# Antibody mutations at the interface with a substrate-binding protein

The target is a substrate-binding domain-containing protein from Pseudomonadota.

Target sequence: MKNIKLLGSAMLVSLALFSQSSLAKEYKIGASLLTQQHPFYIDLANAMKEEAKKDNVNLSVSIANQDLNKQLSDVEDFITKKVDAIIVSPVDSKGVQAAIIKADKAGIPVITVDVAAEGVPVVSHVATG

Starting antibody Fv, with VH and VL each numbered sequentially: VH: QVQLVQSGAEVKKPGASVKVSCKVSGYNARYSAIHWVRQAPGKGLEWMGGFIPVLRLRIYAQKFQGRVTMTEDTSTDTAYMELSSLRSEDTAVYYCATGRIRRIFDTEFDPWGQGTLVTVSS VL: QSVVTQPPSVSAAPGQKVTISCSGSSSNIGSLGVSWYQQLPGTAPKLLIYDNKRSSSGIPDRFSGSKSGTSATLGITGLQTGDEADYYCGTADASTFSAVFGGGTKLTVL

The predicted pose of the binder on its target:
Amino acid sequence: MKNIKLLGSAMLVSLALFSQSSLAKEYKIGASLLTQQHPFYIDLANAMKEEAKKDNVNLSVSIANQDLNKQLSDVEDFITKKVDAIIVSPVDSKGVQAAIIKADKAGIPVITVDVAAEGVPVVSHVATG
Amino acid sequence: QVQLVQSGAEVKKPGASVKVSCKVSGYNARYSAIHWVRQAPGKGLEWMGGFIPVLRLRIYAQKFQGRVTMTEDTSTDTAYMELSSLRSEDTAVYYCATGRIRRIFDTEFDPWGQGTLVTVSS
Amino acid sequence: QSVVTQPPSVSAAPGQKVTISCSGSSSNIGSLGVSWYQQLPGTAPKLLIYDNKRSSSGIPDRFSGSKSGTSATLGITGLQTGDEADYYCGTADASTFSAVFGGGTKLTVL
Repeated sequence: MKNIKLLGSAMLVSLALFSQSSLAKEYKIGASLLTQQHPFYIDLANAMKEEAKKDNVNLSVSIANQDLNKQLSDVEDFITKKVDAIIVSPVDSKGVQAAIIKADKAGIPVITVDVAAEGVPVVSHVATG
Repeated sequence: QVQLVQSGAEVKKPGASVKVSCKVSGYNARYSAIHWVRQAPGKGLEWMGGFIPVLRLRIYAQKFQGRVTMTEDTSTDTAYMELSSLRSEDTAVYYCATGRIRRIFDTEFDPWGQGTLVTVSS
Repeated sequence: QSVVTQPPSVSAAPGQKVTISCSGSSSNIGSLGVSWYQQLPGTAPKLLIYDNKRSSSGIPDRFSGSKSGTSATLGITGLQTGDEADYYCGTADASTFSAVFGGGTKLTVL
């Protein structure tokens, strides 16, 4: 039986000692999104936040703001935190490859969002950056 | 080889709900998205929504927002789609399909379940 | 209405070539990948083409896909009577935050 899921709730002392119980492990998701100005990325972030409220998910969302170095740092931070999954909207598909490979080697699945919606193309490198 | 086997045909009255199951067998090591697509008689394919388990992310088509719920039971490898407040216009074959989890909204749907006919009539 | 359009029907004789178009916009085909499905009568759709390439070696070489701008094309050469089916393109649409299908094209082989 593993079903006492409330921290800080009134619990019998004996249950409290043994029932850090079987609380579902917090699921950690790191997201590094290309921009916060596109309706698509706003909708995506909101959908993830809504699901996080329902499923004991710790969601960390970072906006790369079209800065490759920022995004590389985001992914490294997620690897260091040992998140369970990473979602990346690549600033530069080639420039982010090494970080994606590193996450994969660390056993962290990486899902990409490669959408160039309404006037924001996804490019192979950041021009005039 | 991944296979999707869906629950059998259902007949419902307007206002009821239906819950269609999709058992995924032969699971490979990669995570998959589960999508639900319906097709009214003589009509085209209509995407209803998808679920990306590794992201704990459900996305529903705007048309079905508020009426559809997509869930899973990992102990039985079964996905579910529940559609409430049924109308005659909801009469359709409902398909589940898998897609590789490379990117969000990847429309590479393969394989598909065999389909579940839901008939809504008075 | 679908944000992605296909002609409702095409036809040709056995051995001929046909193309099926899928027209969209910059919020879908113009920026996202395209898939093609064959649906034989009474069966579930079958993935033929993803990202302009056959989905597996089991798909005959006579099926091909291409994309230019906001349009995609399925090509079928050496038509056979068994190719008679409905064909759908699929893509994502960033403006509606959804996956979308074209309206479908009925291929008749006469």

All structures and outcomes here are computed predictions, and none comes from an assay.

## CDR-L3 and the target helix around F40

What does VL F97N do to the starting design?

Result: The modelled interaction gets much weaker, and the mutation is dropped. VL F97 lies against target F40, D43, L44 and A47, whereas the asparagine variant has no reliable placement. A small polar amide probably cannot cover this largely hydrophobic stretch of helix.

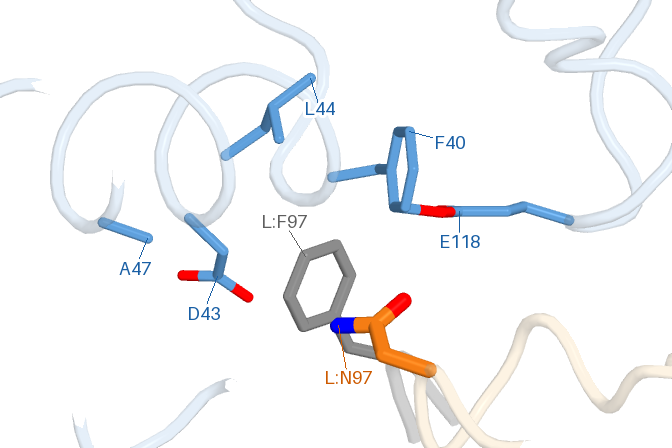
VL F97N, with the old side chain in gray, the new one in orange and target residues including F40, D43, L44 and A47 in blue. Each close-up shows one of several predicted models, with close polar atoms joined by dashes; a bond that most other predictions lack is treated as absent in the text.

How does VL F97I fare?

Result: The modelled interaction weakens, so phenylalanine stays. Isoleucine still touches target F40 and D43, but it loses L44 and A47 and the binder shifts. Since both side chains are hydrophobic, shape or reach seems to matter too.

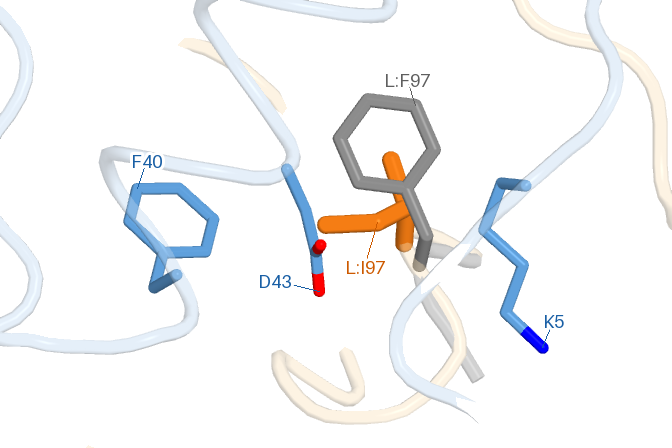
VL F97I near target F40 and D43, with the old binder laid onto the new pose.

## The VH loops and the target's strands and helices

What follows from VH I104D?

Result: Predicted binding falls sharply, and the variant is set aside. VH I104 nestles among target L44, I87 and V113 while its backbone hydrogen-bonds to that of target T112. Aspartate yields no dependable pose, probably because burying a charge among those nonpolar residues is costly.

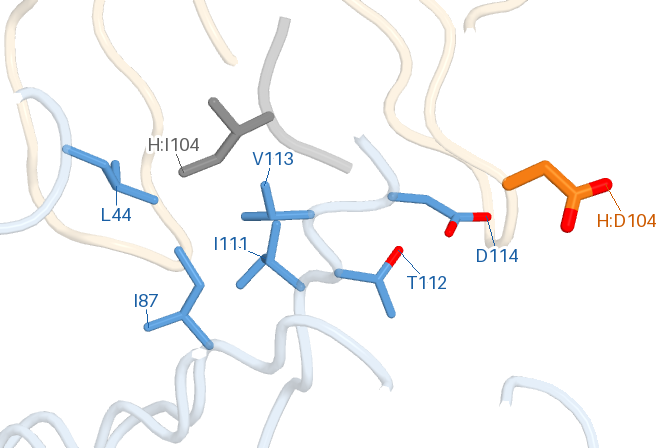
VH I104D laid onto the earlier pose, with target L44, I87, T112 and V113.

Does VH Y31Q change anything?

Result: The modelled interaction is about the same, and tyrosine is kept. Its ring rests on target P109, while glutamine makes no lasting contact. That packing appears to contribute little in the starting design.

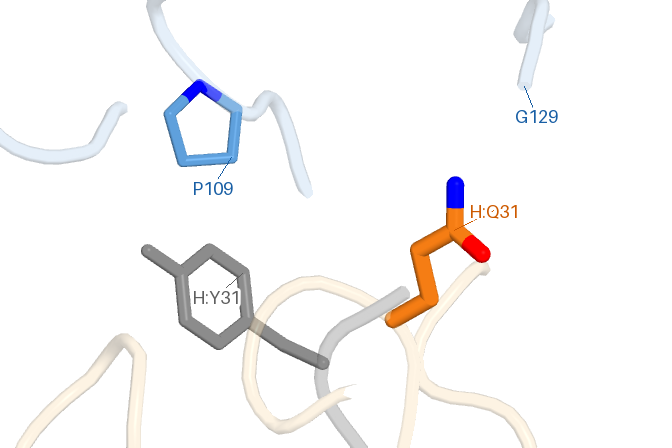
VH Y31Q with target P109 and G129.

What happens with VH F105P?

Result: The modelled interaction becomes far weaker, leaving the starting design in place. VH F105 sits against target F40, but proline finds no steady partner and the binder moves. VH I104 picks up target I111, while VH R56 loses target V57, VL A94 loses target F40 and VL F97 loses target A47. Both the missing ring and proline's constraint on the backbone may contribute.

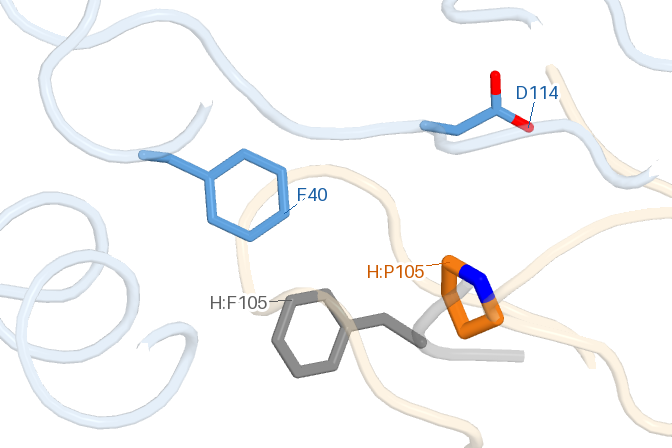
VH F105P with target F40 and D114.

What is the effect of VH I101A?

Result: The modelled interaction gets stronger, making this the best design so far. Isoleucine presses on target I111, which alanine only grazes. Nearby, VH I104 now reaches target I111, and VH R103 gains a salt bridge to target D114 and contact with target H125, although VH R56 loses target V57. The smaller residue may let the rest of CDR-H3 settle more favorably.

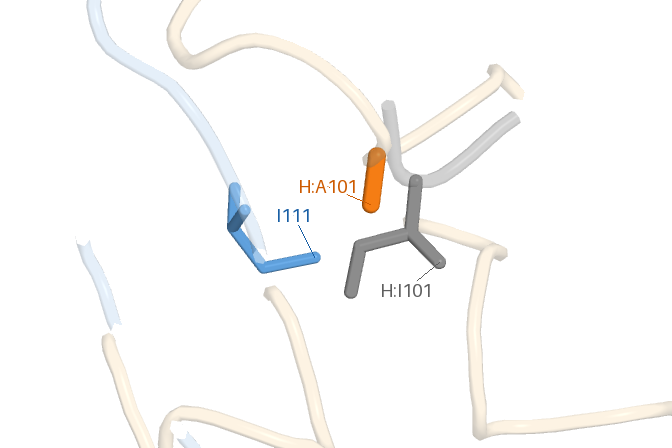
VH I101A with target I111.

With VH A101 in place, what does VH R56D do?

Result: A much weaker modelled interaction rules this variant out. Arginine lies along target Y27, and with aspartate the binder cannot be placed with confidence. The short acidic side chain may lose that packing and be repelled by nearby target D55.

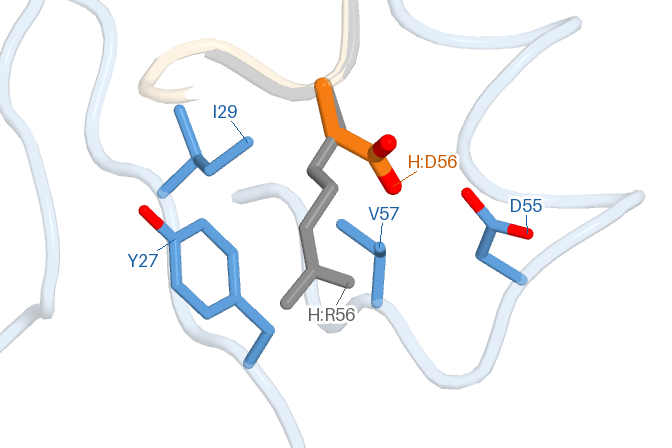
VH R56D laid onto the earlier pose, with target Y27, D55 and V57.

How does VH I104L compare?

Result: The modelled interaction strengthens, and the mutation is carried forward alongside VH I101A. Leucine keeps the backbone hydrogen bond to target T112 and the contact with V113, but trades target I87 and I111 for L44. It branches farther from the backbone than isoleucine, which may suit this hydrophobic site between helix and strand.

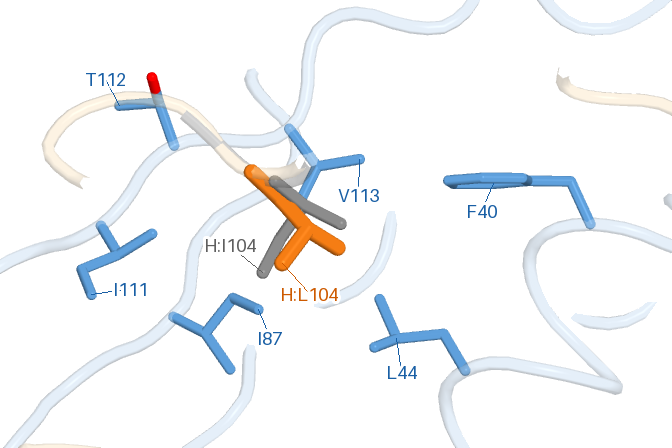
VH I104L among target L44, I87, I111, T112 and V113.

What comes of VH L57M/A101H?

Result: Predicted binding is far weaker, and neither mutation is kept. Beforehand, VH L57 contacts target A47 and M48, and VH A101 just brushes target I111. Afterward, no trustworthy pose emerges. Histidine might crowd CDR-H3, or methionine might fit the helix poorly, but their effects cannot be separated.

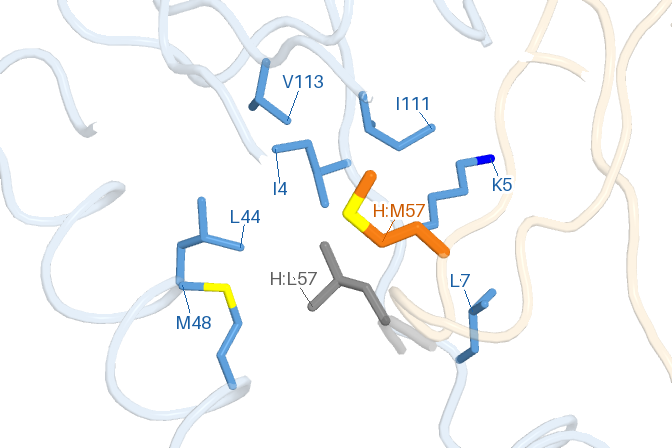
VH L57M with target residues including L44, M48, I111 and V113.

## The patch around target F40

What does VL A94I bring?

Result: The modelled interaction holds roughly steady, so alanine stays. Both residues touch target F40, and isoleucine also reaches target V115. There seems to be room for the larger side chain, though the contacts do not explain why it brings no gain.

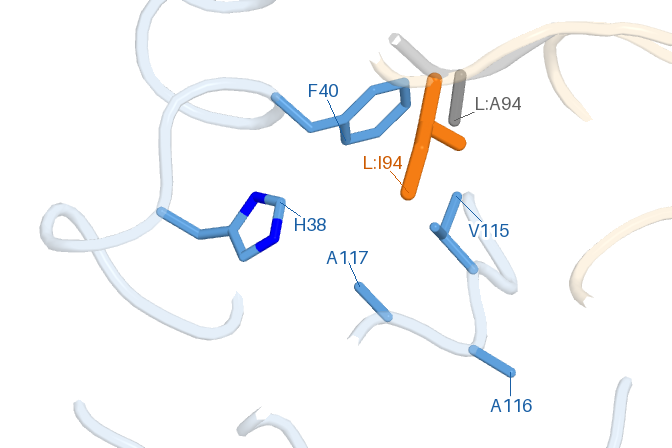
VL A94I near target F40 and V115.

How does the design respond to VH F105K?

Result: The modelled interaction weakens greatly, and the mutation is rejected. Phenylalanine contacts target F40, while the lysine variant has no convincing pose. Together with the proline variant, this suggests that target F40 favors a large nonpolar partner here, perhaps an aromatic one.

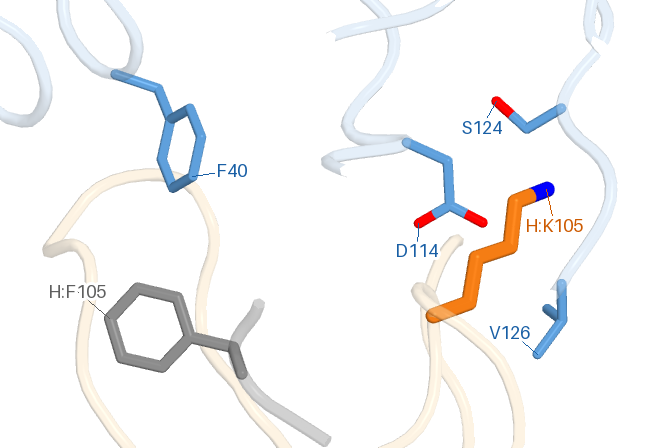
VH F105K laid onto the earlier pose, near target F40 and D114.

## CDR-H2 and the VL loops

What happens with VH V54N?

Result: The modelled interaction is much weaker, so valine remains. VH V54 touches target P109 and I111, and its backbone hydrogen-bonds to target Y27. Asparagine leaves the binder's placement uncertain, plausibly because its amide suits these nonpolar neighbors poorly or alters the loop's shape.

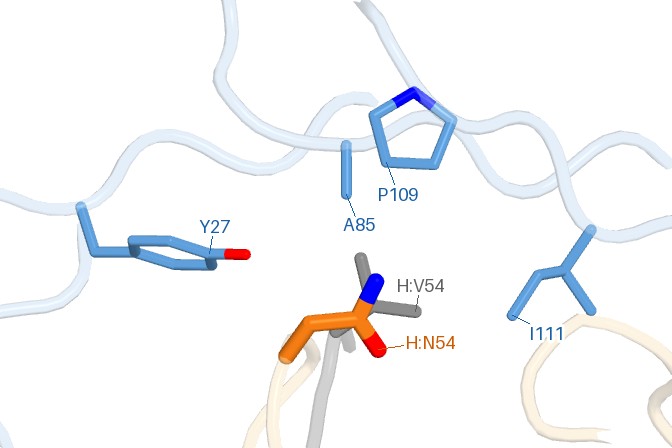
VH V54N laid onto the earlier pose, with target Y27, P109 and I111.

Where does VL F97T lead?

Result: It gives a weaker modelled interaction and is not retained. Threonine keeps target F40 and D43 and adds a hydrogen bond to D43, but loses L44 and A47. The binder shifts, and VH Y31 loses a hydrogen bond it has by now formed to the backbone of target V110. The new polar contact apparently cannot make up for these losses.

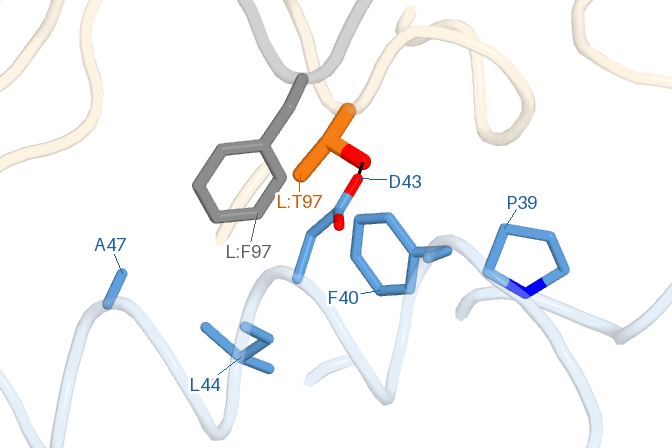
VL F97T with target F40, D43, L44 and A47.

What about the pair VH R56H/VL F97L?

Result: The modelled interaction gets stronger, and both mutations enter the best design so far. VH H56 keeps arginine's contact with target Y27, adds D55 and V57, and hydrogen-bonds to D55. VL L97 gives up target A47 but holds F40, D43 and, unlike isoleucine or threonine, L44. Elsewhere, VH L57 gains target E51, VH R58 forms a salt bridge with target D55, and VH V54 loses target I111. Neither mutation is tested alone, so the credit belongs to the pair.

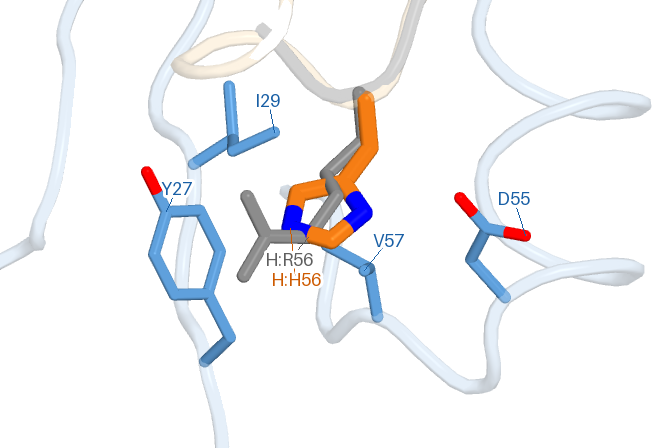
VH R56H with target Y27, I29, D55 and V57.

Does VL S31A make a difference?

Result: Predicted binding is essentially unchanged, and serine stays. Serine rests against target A116 and hydrogen-bonds to its backbone, whereas alanine only skims target D114 and V115. VH V54 regains target I111, so the lost hydrogen bond may be either minor or offset.

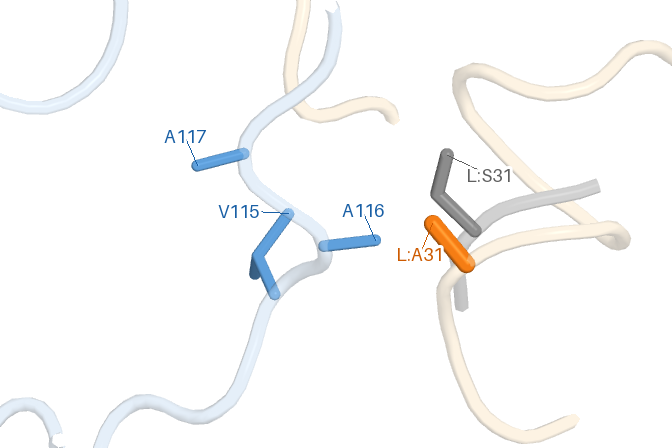
VL S31A with target V115, A116 and A117.

What does VL A94I do now that VH H56 and VL L97 are present?

Result: The modelled interaction again stays about level, and alanine is retained. As before, isoleucine keeps target F40 and adds V115, suggesting that extra packing here counts for little in either background.

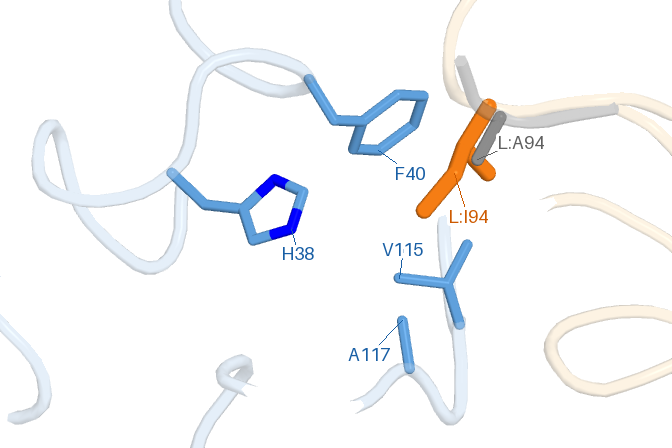
VL A94I with target H38, F40, V115 and A117.

## The whole interface

The best design overall carries VH R56H/I101A/I104L and VL F97L. Its modelled interaction is much stronger than that of the starting design, and its interface is predicted with confidence.

Final sequence: VH: QVQLVQSGAEVKKPGASVKVSCKVSGYNARYSAIHWVRQAPGKGLEWMGGFIPVLHLRIYAQKFQGRVTMTEDTSTDTAYMELSSLRSEDTAVYYCATGRARRLFDTEFDPWGQGTLVTVSS VL: QSVVTQPPSVSAAPGQKVTISCSGSSSNIGSLGVSWYQQLPGTAPKLLIYDNKRSSSGIPDRFSGSKSGTSATLGITGLQTGDEADYYCGTADASTLSAVFGGGTKLTVL

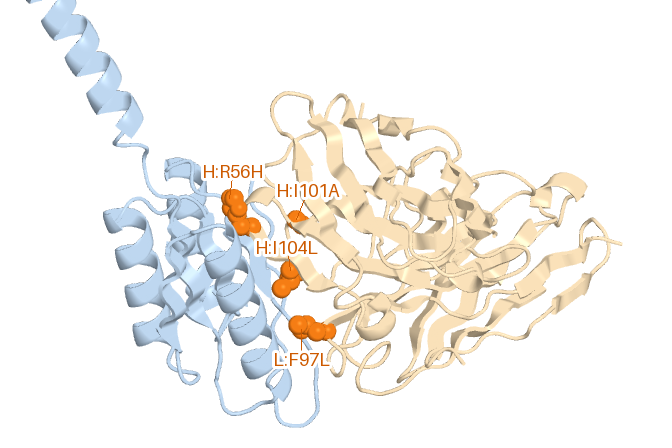
The final complex, with the target in pale blue, the binder in pale orange and the side chains that differ from the start as orange spheres.

What does this target want from a binder?

The predictions favor a well-fitted hydrophobic center: leucine at VH 104 against target L44 and V113, phenylalanine at VH 105 against target F40, and phenylalanine or leucine at VL 97, reaching along the helix to target L44. The backbones of VH R102 and L104 pair with target T112, and a small alanine is preferred to isoleucine at VH 101.

In CDR-H2, the favored design has nonpolar VH V54, L55 and L57, while VH H56 hydrogen-bonds to target D55 and VH R58 forms salt bridges with target E51 and D55. VH 31, VL 31 and VL 94 tolerate the mutations tried, without predicted benefit.

The predictions argue against aspartate at VH 56 or 104, asparagine at VH 54, lysine or proline at VH 105, small polar or beta-branched residues at VL 97, and the combination VH L57M/A101H.